# Editing a minibinder against a DUF86 protein

The starting design is a 66-residue minibinder that lays two helices against a mostly helical site on a DUF86 domain-containing protein from Epsilonproteobacteria.

Target: MECIMNNTLFEMIRLYKEIEKSACIDFEDLRKKNLDEKFFEDYNNIRIVNSFLFNFSKLQDKIGSKLFKKFLYELQEIDSFEVSMIEILNILEKLNILQIDEWQRLREIRNILAHEYTYDLNERIENIQIAMEGFTFLQKILNRIEKKANETLKR

Starting design: SEDEDWMILEILFAIRHALREMLREIDADGDDDDDAARAILRALLRVAKSAFQEVVRRMRRRSDDD

On the binder's first helix, W6, L9 and F13 cover a hydrophobic patch around target I109 and I130, while R16 and R20 pair with acidic residues nearby. On its second helix, F52, Q53 and V56 gather around target Q129.

Every structure and binding effect described here is a computer prediction, not a measurement. Each round edits the binder and compares the result with the current lead, initially the starting design.

## Round 1

What does L9→W do?

Prediction: The modelled interface deteriorates sharply, and the binder has no reliable placement. L9 rests against target I130 and E133, where tryptophan's double ring may be too bulky. The edit is dropped.

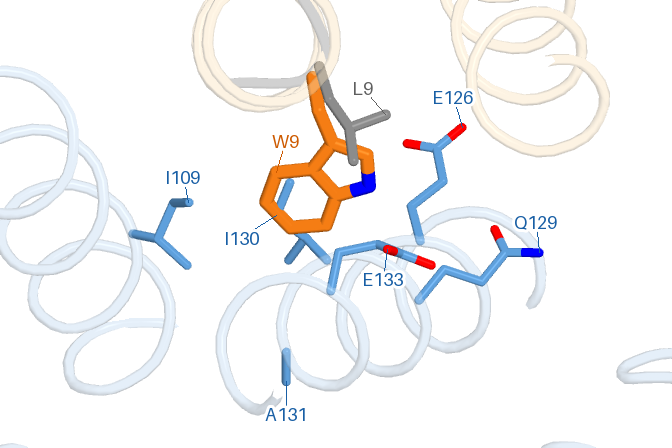
L9→W overlaid on the earlier pose near target I130 and E133, with the old side chain gray, the new one orange and target residues blue. The close-ups each come from a single predicted structure, whose polar contacts are dashed; the discussion ignores those that don't recur across predictions.

## Round 2

How does Q53→R fare?

Prediction: This is expected to be a much weaker binder, with an uncertain pose. Q53, on the second helix, hydrogen-bonds to target Q129, and the longer, charged arginine may not reproduce that pairing. Glutamine stays.

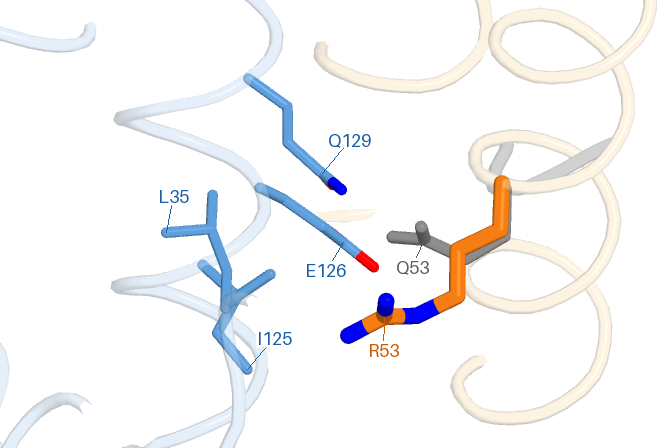
Q53→R overlaid on the earlier pose near target I125, E126 and Q129.

## Round 3

What follows from F13→Y?

Prediction: Predicted affinity decreases steeply, and no dependable pose emerges. F13 nestles among target I109, I112, L113, N127 and I130, a largely nonpolar setting that probably suits an added hydroxyl poorly. The lead is unchanged.

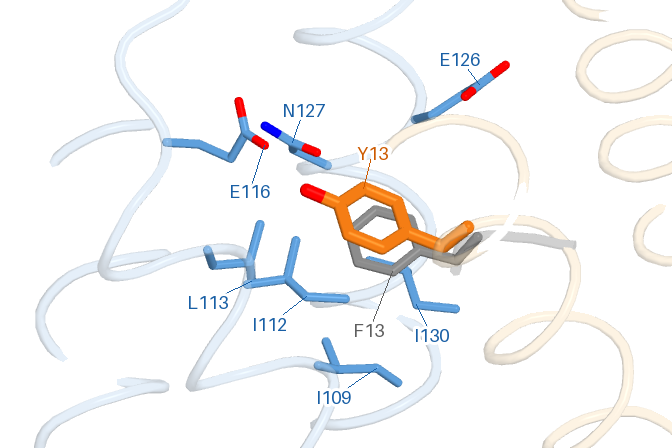
F13→Y overlaid on the earlier pose near target I109, I112, L113 and I130.

## Round 4

What is the effect of V56→Y?

Prediction: The modelled interface improves greatly. From the second helix, valine touches only target Q129, whereas tyrosine also reaches E133. Its broad ring plausibly covers more of this polar surface, even though binder R60 now lies near the similarly charged target R31. This variant becomes the current lead.

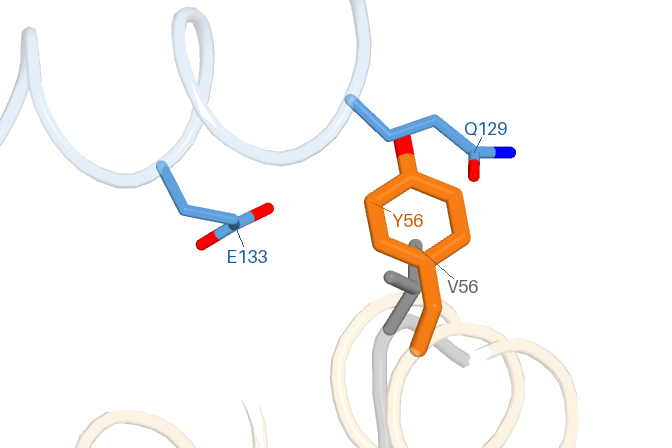
V56→Y beside target Q129 and E133.

## Round 5

How does L9→A + R16→G + Y56→R compare?

Prediction: Predicted affinity decreases markedly, and the binder's position is unresolved. The edits shrink L9 beside target I130, remove the ring at 56, and strip away R16's salt bridges to target E116, E123 and E126. Glycine also tends to destabilize helices. Any of these could contribute, and none is kept.

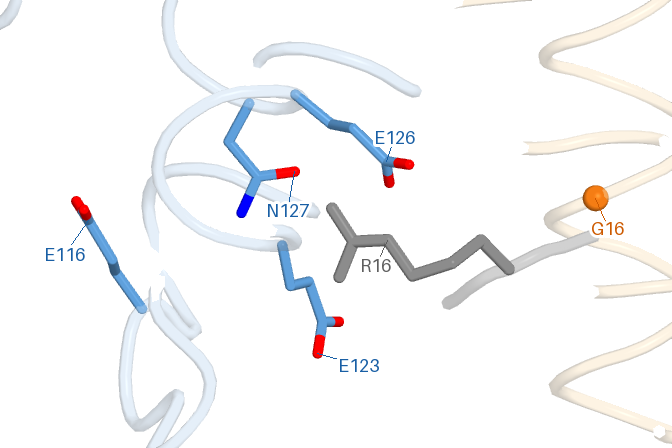
R16→G with target E116, E123, E126 and N127.

## Round 6

What happens with E10→T + F52→V + D64→N?

Prediction: The variant is expected to be a far weaker binder and cannot be placed reliably. In the lead, E10 lies against target R105 and I109, F52 covers target E126, Q129 and I130, and D64 only grazes target R31. Shorter side chains at 10 and 52 may leave gaps, but the effects cannot be separated. The set is discarded.

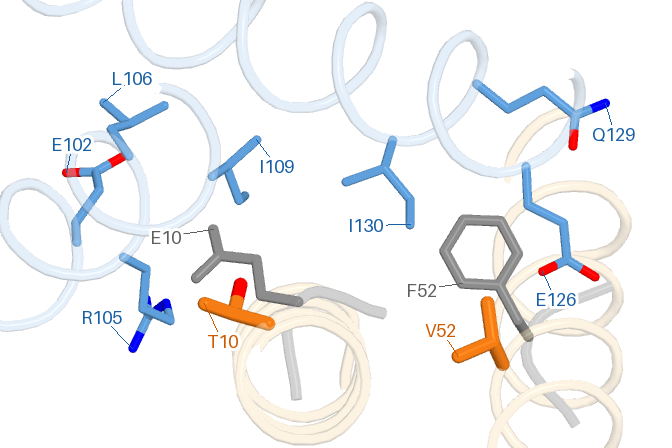
E10→T + F52→V with target R105, I109, E126, Q129 and I130.

## Round 7

Where does L9→I + I11→V + F52→P lead?

Prediction: The modelled interface deteriorates severely, leaving the pose in doubt. I11 has no consistent target contact, but L9 and F52 both touch target I130. Proline is a natural suspect because it removes a ring and disrupts helical hydrogen bonding, though it is not tested alone. The lead stands.

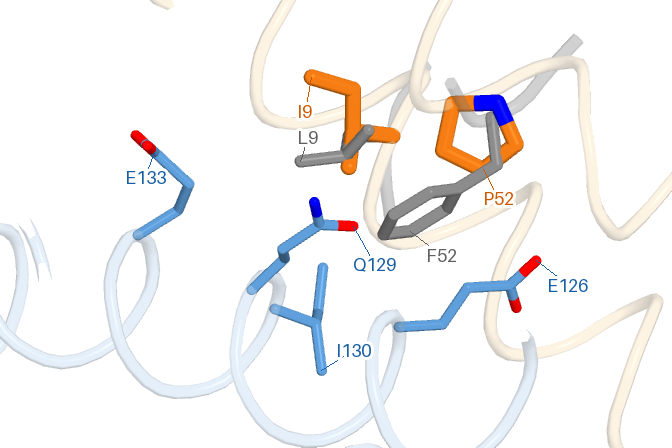
F52→P + L9→I overlaid on the earlier pose near target E126, Q129, I130 and E133.

## Round 8

What does R16→M do on its own?

Prediction: Predicted affinity decreases. Arginine's salt bridges and its hydrogen bond to target N127 give way to methionine resting against target E126. Binder R20 and R24 pick up salt bridges to target E126 and E123, apparently too little compensation in this acidic region. R16 is retained.

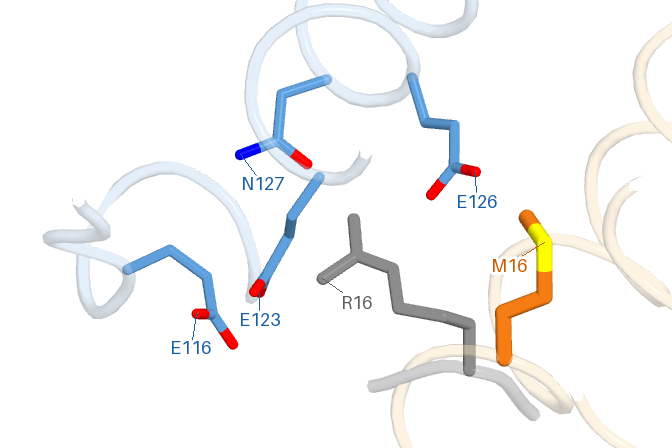
R16→M among target E116, E123, E126 and N127.

## Round 9

How does M7→A compare?

Prediction: Predicted affinity is essentially unchanged. On the first helix, alanine still touches target R105, suggesting that methionine's extra length adds little. The current lead keeps M7.

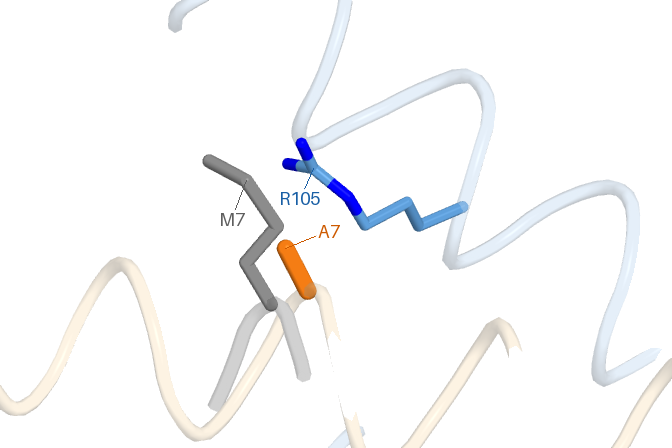
M7→A beside target R105.

## Round 10

What does F13→Y do with Y56 present?

Prediction: The modelled interface again deteriorates sharply, this time with a pose to inspect. Tyrosine hydrogen-bonds to target N127 but loses target I109 and L113, while binder R16 loses its links to target E123 and N127. Accommodating the hydroxyl seems to cost more than the new bond returns. F13 stays.

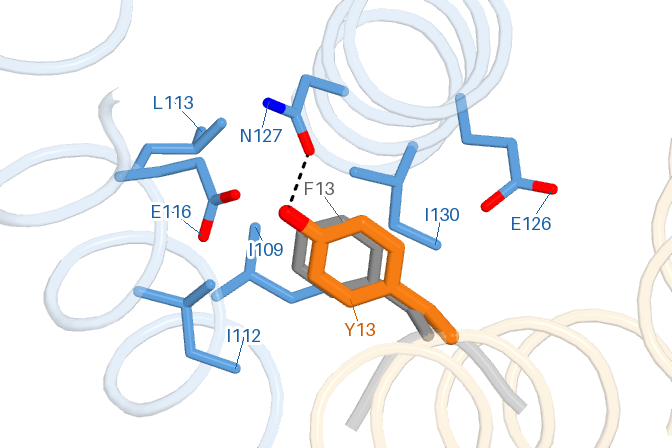
F13→Y among target I109, I112, L113, E126, N127 and I130.

## Round 11

What comes of R16→G + H17→N + Y56→L?

Prediction: A much weaker binder is expected, with no trustworthy pose. The edits remove R16's charge pairs, the H17 ring beside target I112, and the Y56 ring over target Q129 and E133. Their individual costs are unknown, and all are dropped.

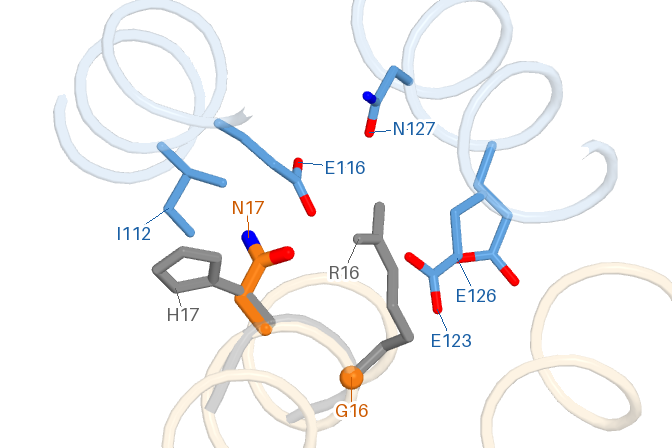
R16→G + H17→N overlaid on the earlier pose near target I112, E116, E123 and E126.

## Round 12

How does W6→F + I11→S + R16→M fare?

Prediction: This is expected to be a stronger binder. F6 keeps tryptophan's contacts with target E133, G134 and F137 and adds L106 and I109. S11 hydrogen-bonds to target R105, where isoleucine had no steady partner. M16 again trades salt bridges for contact with target E126.

Since R16→M alone lowers predicted affinity, the gain probably comes from one or both of the other edits, or from the combination. All three enter the current lead.

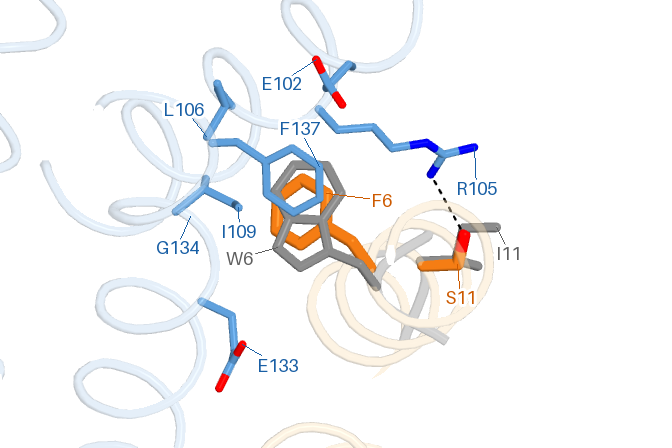
W6→F + I11→S with target R105, L106, I109, E133, G134 and F137.

## Round 13

What is the effect of K49→R?

Prediction: Predicted affinity increases. On the second helix, arginine keeps lysine's contact with target N122 and adds packing and a salt bridge with target E126. Its longer reach and broad charged tip may suit this acidic spot better. The edit is carried forward.

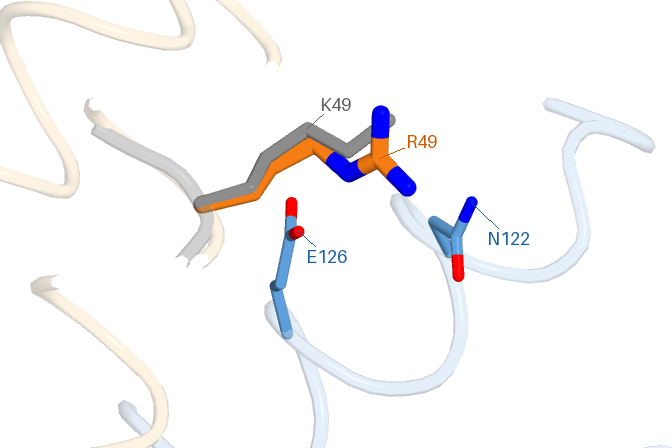
K49→R beside target N122 and E126.

## Round 14

What happens with E10→K + F13→V + R20→Y?

Prediction: The modelled interface deteriorates drastically, and the binder finds no convincing position. Lysine reverses the charge that pairs with target R105, valine offers less bulk to the hydrophobic patch, and tyrosine cannot replace R20's salt bridges to target D120, E123 and E126. Each is a plausible cause, and the lead is unchanged.

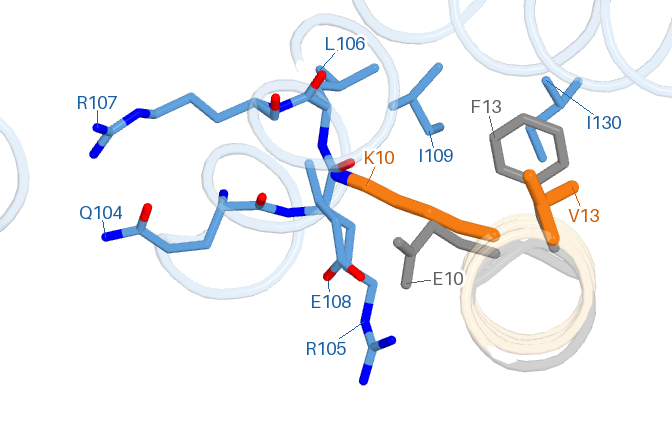
F13→V + E10→K overlaid on the earlier pose near target R105, E108, I109 and I130.

## Round 15

How does F6→W + M7→A + R49→Q compare?

Prediction: Predicted affinity decreases greatly, and the binder adopts a different pose. W6 now meets target F54, S57, K58, D61 and K62, while A7 and Q49 have no lasting target contacts. Losing the R49 salt bridge may matter, but the contacts do not explain the move, since W6 and A7 both fit the original site earlier. None is kept.

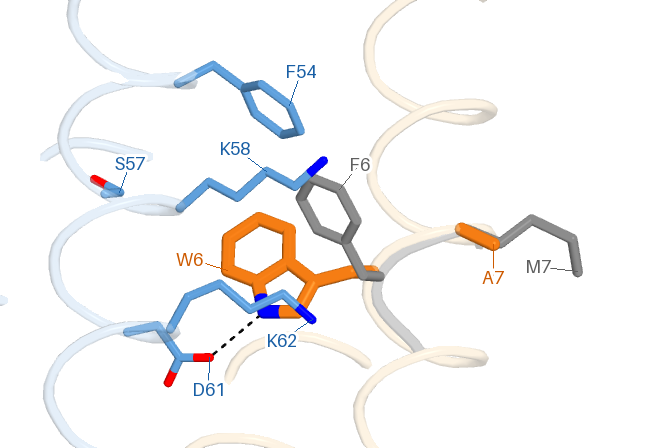
F6→W + M7→A with the earlier binder superimposed, showing target F54, S57, K58, D61 and K62.

## Round 16

What does M7→A do in the current lead?

Prediction: The modelled interface holds about level. Alanine still touches target R105, although binder E10 and S11 lose their polar bonds to it. This suggests that those bonds are not decisive. M7 remains.

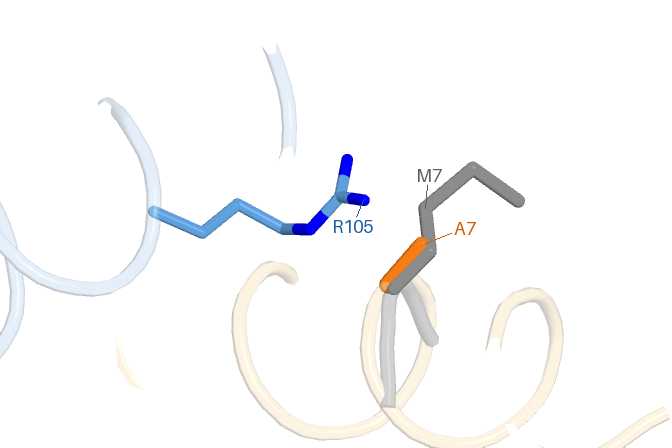
M7→A next to target R105.

## Round 17

What follows from M59→I?

Prediction: Predicted affinity hardly moves. Methionine, late in the second helix, lies against target E133, which the shorter isoleucine only brushes. Binder F13 also loses contact with target I109, with no evident net cost. The edit is not adopted.

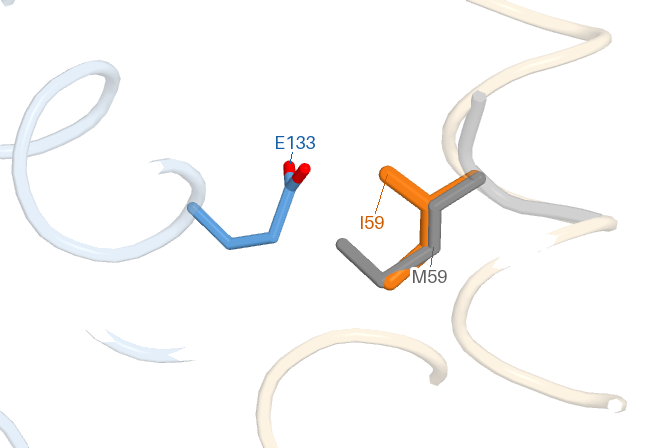
M59→I beside target E133.

## What this target wants from a binder

The best design overall comes from round 13 and carries W6→F + I11→S + R16→M + K49→R + V56→Y. It has a confidently modelled interface and is expected to be a much stronger binder than the start.

Final design: SEDEDFMILESLFAIMHALREMLREIDADGDDDDDAARAILRALLRVARSAFQEVYRRMRRRSDDD

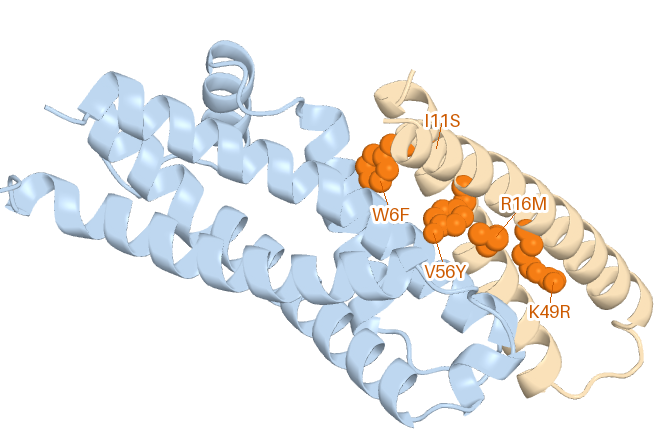
The final complex, with the target pale blue, the binder pale orange and side chains that differ from the start as orange spheres.

The predictions favor a nonpolar core of binder F6, L9, F13 and F52 over the patch formed by target L106, I109, I112, I130 and F137. Beside it, they favor tyrosine at 56, spanning target Q129 and E133, and glutamine at 53 to hydrogen-bond with target Q129.

Around acidic target D120, E123 and E126, the favored design supplies arginines at 20, 24 and 49. Arginine also outperforms methionine at 16 when compared directly, so M16 is not a demonstrated asset. Binder positions 7 and 59 tolerate the smaller or shorter side chains tried.

The predictions argue against tryptophan at 9, tyrosine at 13 and arginine at 53. Glycine or proline within the helices, a smaller residue at 13 or 52, and charge reversal at 10 also look risky, though that evidence comes only from combined edits.